# Point mutations in a minibinder against Mediator subunit 21

The target is Mediator of RNA polymerase II transcription subunit 21, from Ajellomycetaceae.

Target sequence: MSNALSLTGIETLSPSEKTRRIAAVANDLTASIIYIAKQAAAENLSTEQIAPIYDLIDKVNVVGRRHTKQLERELEQQDKQIEEMKRMLRERDRQIEETAGRYREEIRRVVEGGGFGGSGVEREGGEA

Starting binder sequence: PPPSITAESIRAFAEKANWYIDQFIEAIESGGGEADEEDRQAAEDLKEAHAKVLRLARRRALR

The two are predicted to dock like this:
Amino acid sequence: MSNALSLTGIETLSPSEKTRRIAAVANDLTASIIYIAKQAAAENLSTEQIAPIYDLIDKVNVVGRRHTKQLERELEQQDKQIEEMKRMLRERDRQIEETAGRYREEIRRVVEGGGFGGSGVEREGGEA
Amino acid sequence: PPPSITAESIRAFAEKANWYIDQFIEAIESGGGEADEEDRQAAEDLKEAHAKVLRLARRRALR
């Protein structure tokens, strides 16, 4: 029963997989349009008889363009979300480095100012 | 030689188009409000064009 026109399980598909399946359906419809056009020519159908066929082809194309545009908007929104997340991660990385820098400076100040690593912690204990 | 246009070949094409209509309508209804009146009108226009082709197919099948 199912073939390239089936979208069973579409709700679990990634955006690129959805786009590929929609494109496959559009290609299959195009092949059907070519088949119908060849048959209309072979049958010598009058303009009035083939007008509904061409009208359907036109409407498939209109819907196809709007469907593709909708999917492109969805991808664009996902890209914007990804860029915002990247910006937030860069800001958090910057904050982490700033905090680490303050910690390193505090350690440096304690080590150079008081000899913390080798003796007592009290400043006056070594002066007398 | 190519087969003639038959009710079966037109119906097969219309069934593919009907599935495509359903997918477009589903995208409109689930798309979070990005669908507009033009999208709905395009779906309705496609449904009407589809019905016209099915009527053509039935007339040819009776002949």

All structures and binding outcomes described here come from a structure prediction model, and none has been measured.

## Mutant 1: Asp39Thr

Asp39Thr, early in the binder's second helix, is computed to be unfavorable. In the starting design, Asp39 forms a salt bridge with the target's Arg66. With threonine there, the model cannot place the binder reliably, so the new contacts are unknown. Losing the negative charge is a likely cause, since a hydroxyl cannot replace a carboxylate in an ion pair.

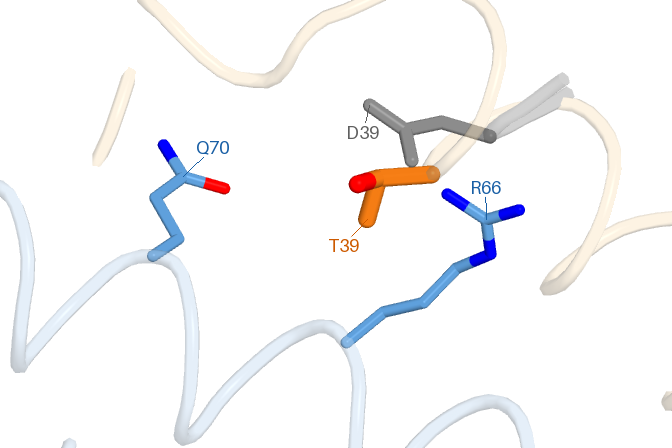
Asp39Thr, with the old side chain in gray, the new one in orange, and target residues Arg66 and Gln70 in blue. Dashes in these pictures mark polar contacts in a single prediction; the discussion ignores those that don't recur across predictions.

## Mutant 2: Leu46Ile

Predicted affinity decreases with Leu46Ile, in the second helix. The leucine lies against the target's Lys59, Val60 and Val63, while the mutant has no dependable bound position. Isoleucine is just as large and similarly hydrophobic, but it branches closer to the backbone, which suggests that this patch is sensitive to shape.

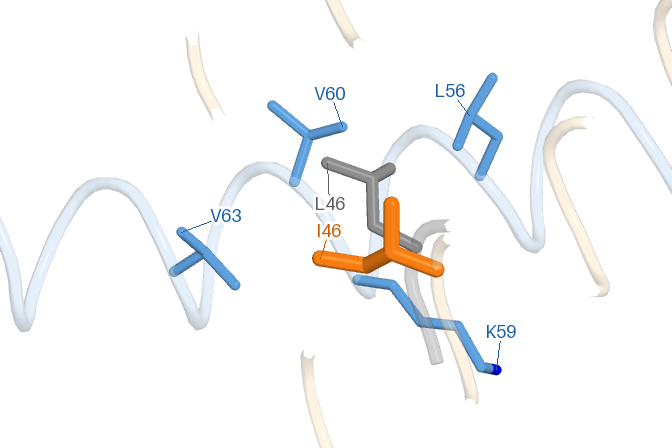
Leu46Ile beside target residues Leu56, Lys59, Val60 and Val63.

## Mutant 3: Val53Tyr

With Val53Tyr, farther along the same helix, the modelled interface deteriorates. Valine rests on the target's Pro52 and Leu56, and once it is replaced, the binder's placement becomes uncertain. A large ring with a polar tip may be more than this nonpolar spot can accommodate.

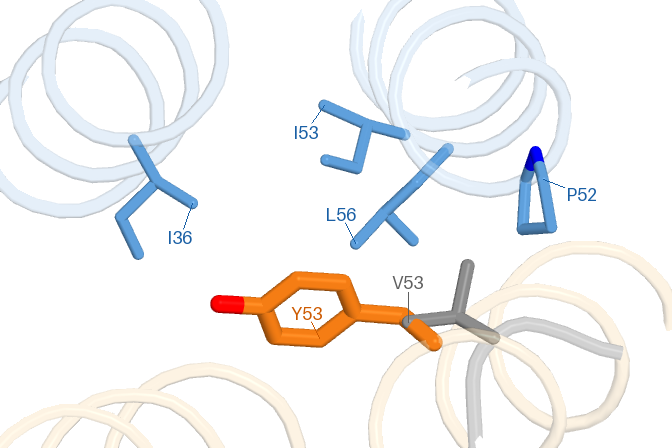
Val53Tyr with the target's Ile36, Pro52, Ile53 and Leu56.

## Mutant 4: Ala49Met

Ala49Met is inferior to the starting design by the score. The alanine, midway along the second helix, sits against the target's Asp55, Leu56 and Lys59. No trustworthy arrangement emerges for the mutant. A methyl group lets helices approach closely, and the much longer methionine could hold them apart.

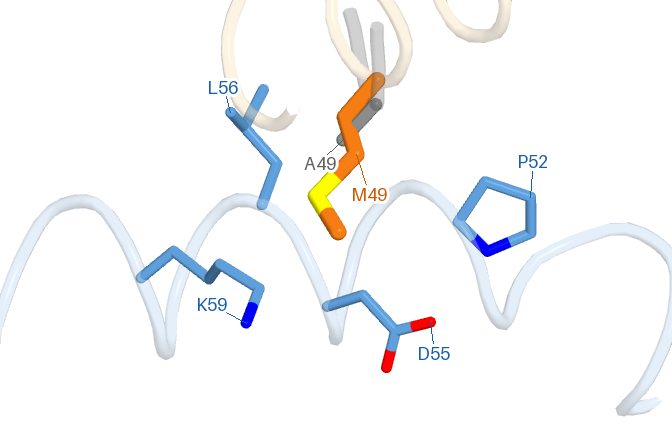
Ala49Met near target residues Pro52, Asp55, Leu56 and Lys59.

## Mutant 5: Asp39Gln

Computed binding goes down with Asp39Gln. The mutation removes the carboxylate that pairs with the target's Arg66, and the predicted complex is too uncertain to interpret. Glutamine can form hydrogen bonds and generally suits a helix better than threonine, yet both lose to aspartate. Their shared lack of charge is the simplest explanation.

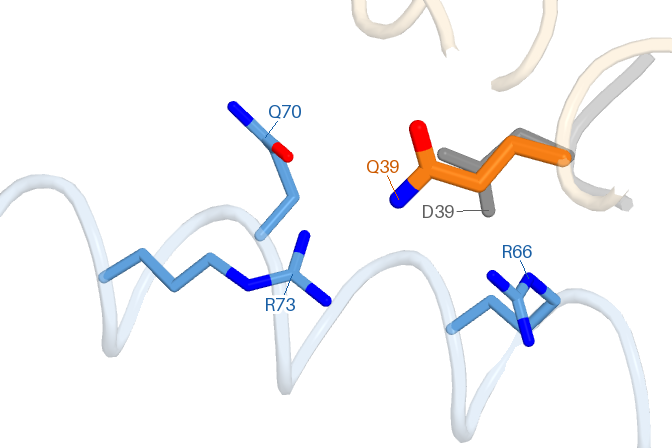
Asp39Gln laid onto the earlier design's pose, with target residues Arg66, Gln70 and Arg73.

## Mutant 6: Leu46Gln

Leu46Gln is computed to be unfavorable. Where leucine covers the target's Val60 and Val63 next to Lys59, the mutant offers a polar amide, and the model no longer settles on a binding mode. Burying an amide against valines is usually costly. Together with the isoleucine result, this points to a need for both leucine's shape and its nonpolar character.

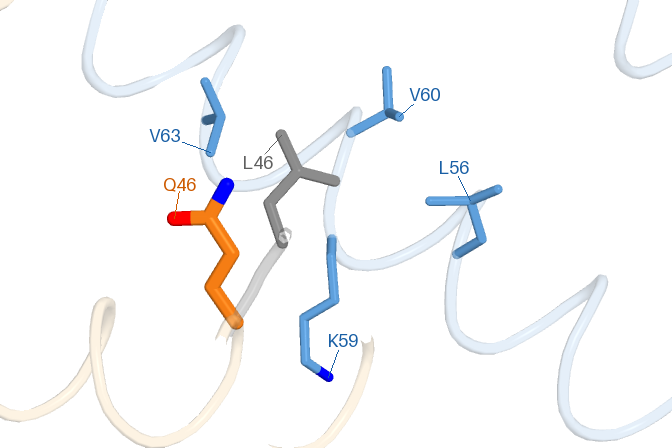
Leu46Gln superimposed on the earlier design's pose, alongside the target's Leu56, Lys59, Val60 and Val63.

## Mutant 7: Tyr20Ser

In the binder's first helix, Tyr20Ser decreases predicted affinity. The tyrosine spans a hydrophobic surface made of the target's Ile22, Val25, Leu29, Val60 and Val63. Serine is probably far too small and polar to cover it, although the mutant's docking is too doubtful to show this directly.

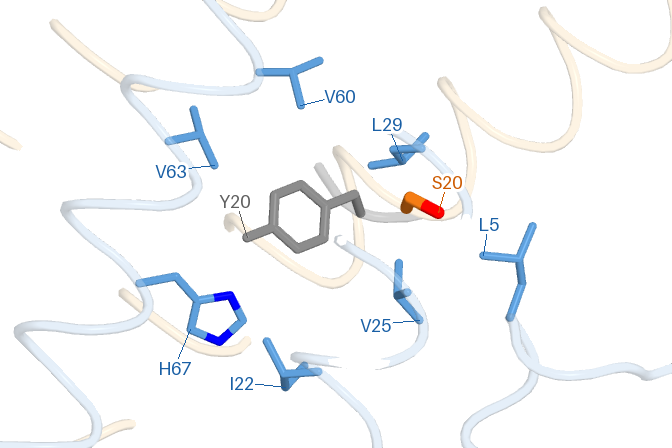
Tyr20Ser overlaid on the earlier design's pose, with target residues including Ile22, Val25, Leu29, Val60 and Val63.

## Mutant 8: Ser4Glu

Ser4Glu, in the binder's N-terminal loop, leaves computed binding about the same. Serine only grazes the target's Tyr35, Gln39 and Glu43, and glutamate brushes Tyr35 alone. Elsewhere, binder Pro2 gains contact with target Tyr35, and binder Val53 with target Ile53, without a clear benefit. The position appears peripheral, and the mutation is not kept.

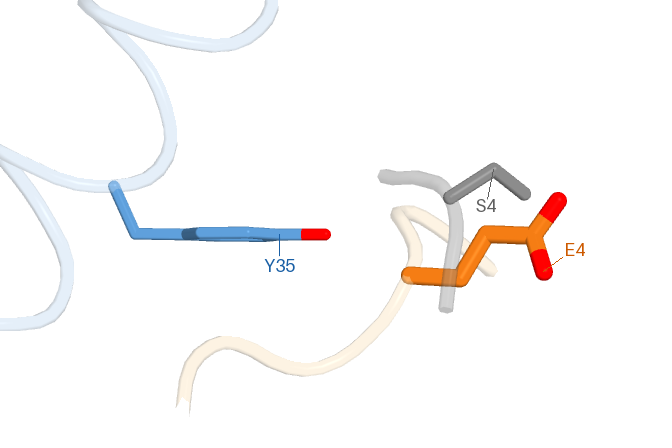
Ser4Glu next to the target's Tyr35, with the old binder laid onto the new pose.

## Mutant 9: Asp45Val

The modelled interface deteriorates with Asp45Val, in the second helix. Asp45 lies against the target's Lys59, whereas the mutant cannot be positioned with any assurance. The aspartate forms no modelled salt bridge, but its charge may still complement the lysine. Valine's weaker preference for helices could also contribute.

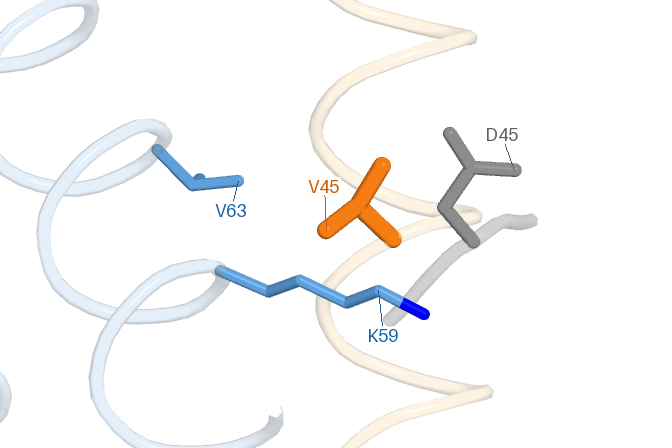
Asp45Val with target residues Lys59 and Val63.

## Mutant 10: Ala43Val

Predicted affinity is essentially unchanged by Ala43Val. This second-helix alanine has no consistent contact with the target, and valine only just reaches the target's Val63. Binder Arg60 also picks up a contact with target Leu45. There seems to be room for the extra bulk but little use for it, so alanine stays.

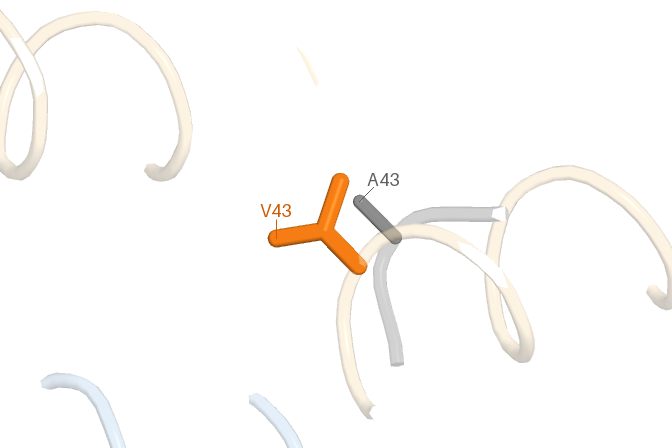
Ala43Val, with no target residue close enough to be drawn.

## Mutant 11: Leu56Lys

Leu56Lys, late in the binder's second helix, is inferior by the score. The leucine makes a hydrophobic contact with the target's Ile53, and the lysine mutant lacks a well-defined bound structure. A charged side chain is presumably a poorer partner for that isoleucine.

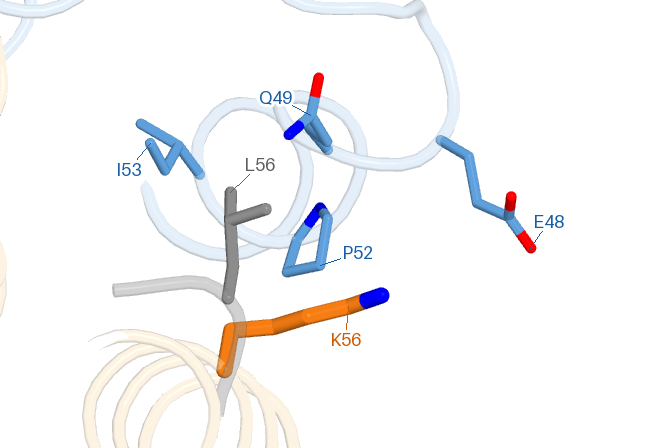
Leu56Lys among the target's Glu48, Gln49, Pro52 and Ile53.

## Mutant 12: Ala42Ile

With Ala42Ile, computed binding goes down. From the second helix, the alanine skims the target's Val62, Val63 and Arg66. The mutant's position on the target is unresolved, so the cause is uncertain, but the gap may be too narrow for a bulky, branched side chain.

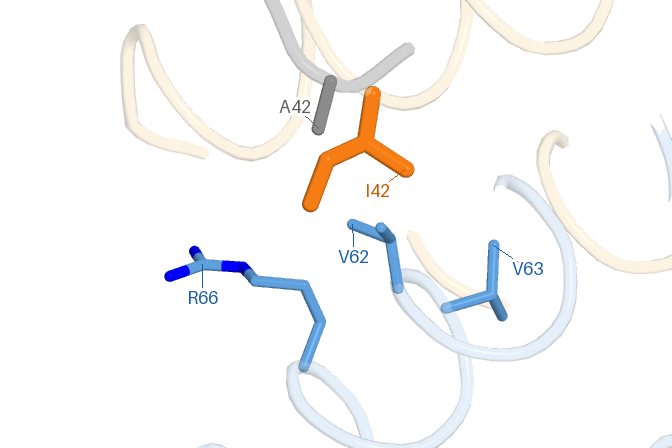
Ala42Ile beside target residues Val62, Val63 and Arg66.

## Mutant 13: Val53Leu

Val53Leu decreases predicted affinity, so the starting sequence is still the best design so far. Valine's fit against the target's Pro52 and Leu56 gives way to an unreliable model of the complex. Leucine is nonpolar and only one carbon larger, yet it loses as tyrosine does, which suggests that space here is limited.

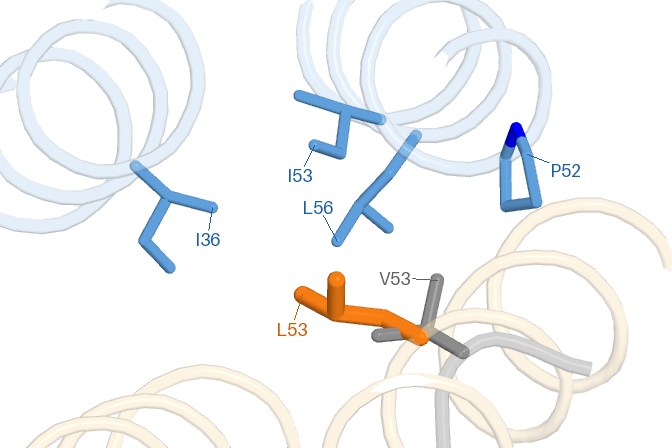
Val53Leu near the target's Ile36, Pro52, Ile53 and Leu56.

## Mutant 14: Ala17Gly

Predicted affinity increases greatly with Ala17Gly, in the first helix, and this mutant becomes the best design so far. Alanine and glycine both make only glancing contact with the target's Leu29, so the position's own contacts do not explain the gain.

The differences lie elsewhere. Binder Tyr20 now hydrogen-bonds to the backbone of the target's Val60 and Gly64, and binder Trp19 gains contact with target Arg21. Meanwhile, binder Ala49 loses its contacts with target Asp55 and Lys59. Position 17 is about one helical turn from Tyr20, so removing its methyl group may let the helix settle at an angle that seats the tyrosine better. Glycine normally destabilizes a helix, but here the fit appears to outweigh that cost. Gly17 is carried forward.

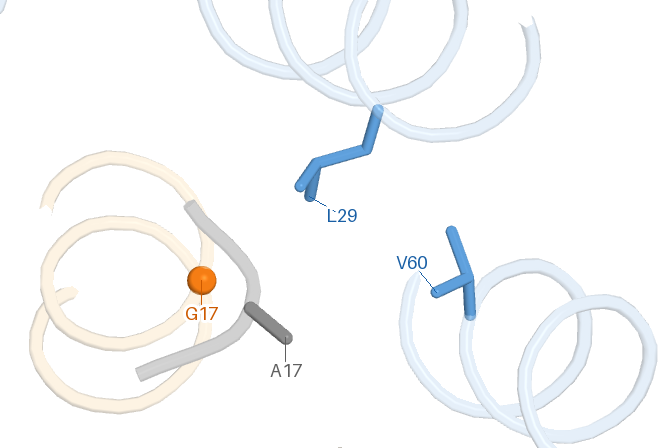
Ala17Gly with target residues Leu29 and Val60.

## Mutant 15: Tyr20Leu

Made in the Gly17 design, Tyr20Leu is computed to be unfavorable. Tyrosine there contacts the target's Ile22, Val25, Ala26, Leu29, Val60 and Val63, and hydrogen-bonds to the backbone of Val60 and Gly64. Leucine retains only the contact with Ala26.

Binder Trp19 gains contact with target Ile22, but the binder's Lys16, Ala27 and Arg60 lose contact with the target's Leu29, His67 and Leu45, respectively. Serine offers a hydroxyl without reach, and leucine offers nonpolar bulk without a hydroxyl. The site appears to favor tyrosine because it supplies both.

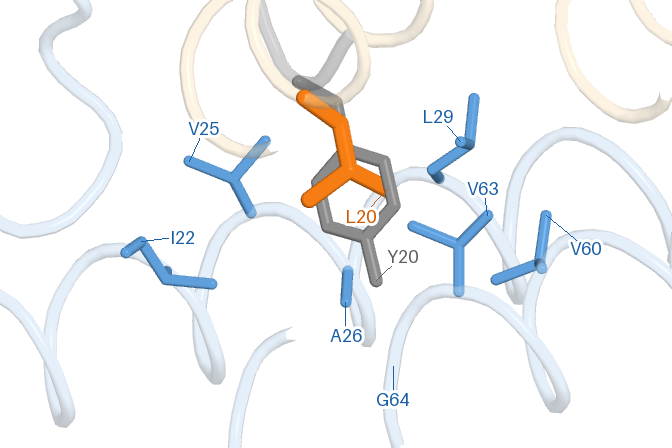
Tyr20Leu amid the target's Ile22, Val25, Ala26, Leu29, Val60, Val63 and Gly64.

## Mutant 16: Ala42Pro

By the score, Ala42Pro is about level with the best design so far. Alanine's light contacts with the target's Val62, Val63 and Arg66 are replaced by firmer contact between proline and Arg66. Binder Glu38 gains a backbone hydrogen bond to that arginine, but both it and binder Asp36 lose their salt bridges to it.

These gains and losses may cancel. Proline is more compact than isoleucine, which could explain why it is tolerated, although only proline is tested alongside Gly17. Ala42 is retained.

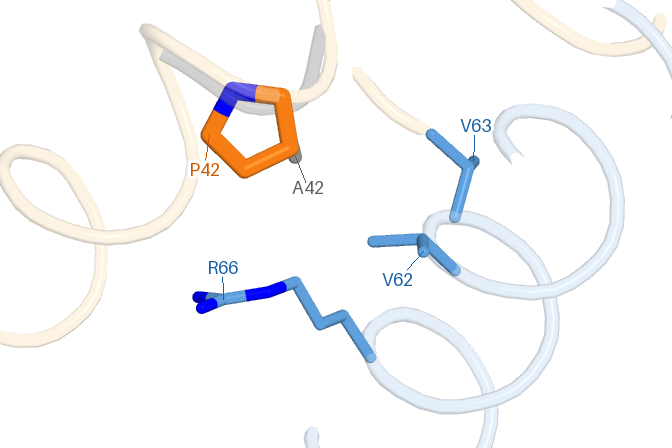
Ala42Pro alongside the target's Val62, Val63 and Arg66.

## Mutant 17: Ala61Phe

The modelled interface improves when Ala61Phe is added to the Gly17 design, and the mutation is kept. Alanine, near the end of the second helix, has no lasting contact with the target. Phenylalanine reaches the target's Gln39, Ala40 and Glu43. Nearby, binder Ile5 gains contact with target Ile36, while binder Pro3 loses its backbone hydrogen bond to target Gln39.

An aromatic ring can lie over a small alanine and the carbon stems of neighboring polar side chains. Covering this surface probably more than repays the lost hydrogen bond.

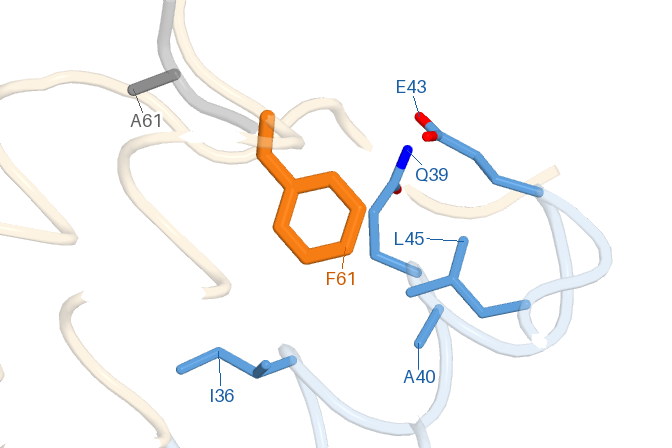
Ala61Phe with target residues Ile36, Gln39, Ala40, Glu43 and Leu45.

## The design with Ala17Gly and Ala61Phe

The best design of the series carries Ala17Gly and Ala61Phe. It is far superior to the starting design by the score, and its interface is predicted with confidence.

Final binder sequence: PPPSITAESIRAFAEKGNWYIDQFIEAIESGGGEADEEDRQAAEDLKEAHAKVLRLARRRFLR

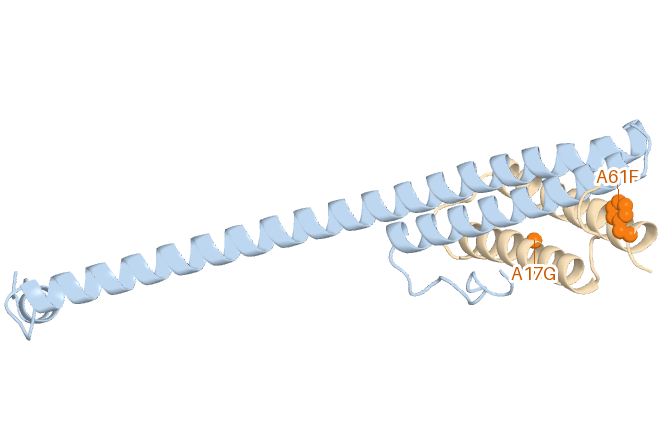
The whole final complex, with the target in pale blue, the binder in pale orange, and the Ala17Gly and Ala61Phe changes as orange spheres.

## What this target wants from a binder

On the binder's first helix, the predictions favor tyrosine at position 20, covering the target's Val25, Leu29, Val60 and Val63 while hydrogen-bonding to its backbone, together with glycine at 17. The binder's Phe13, Trp19 and Phe24 extend this aromatic face, and its Lys16 pairs with target Asp28, though these positions are untested by mutation.

On the second helix, they favor closely fitted nonpolar residues: leucine at 46 against target Val60 and Val63, alanine at 49 and valine at 53 against target Leu56, and leucine at 56 against target Ile53. Added bulk is favored at 61, where phenylalanine covers target Ala40 and its neighbors. Aspartate is preferred at 39, joining binder Asp36 and Glu38 around target Arg66, and at 45 beside target Lys59.

The predictions argue against replacing the binder's Tyr20 with smaller residues, neutralizing Asp39, enlarging 49 or 53, putting polar side chains at 46 or 56, and introducing branching near the backbone at 42, 45 or 46. Ser4Glu, Ala43Val and Ala42Pro are tolerated but bring no clear gain in computed binding.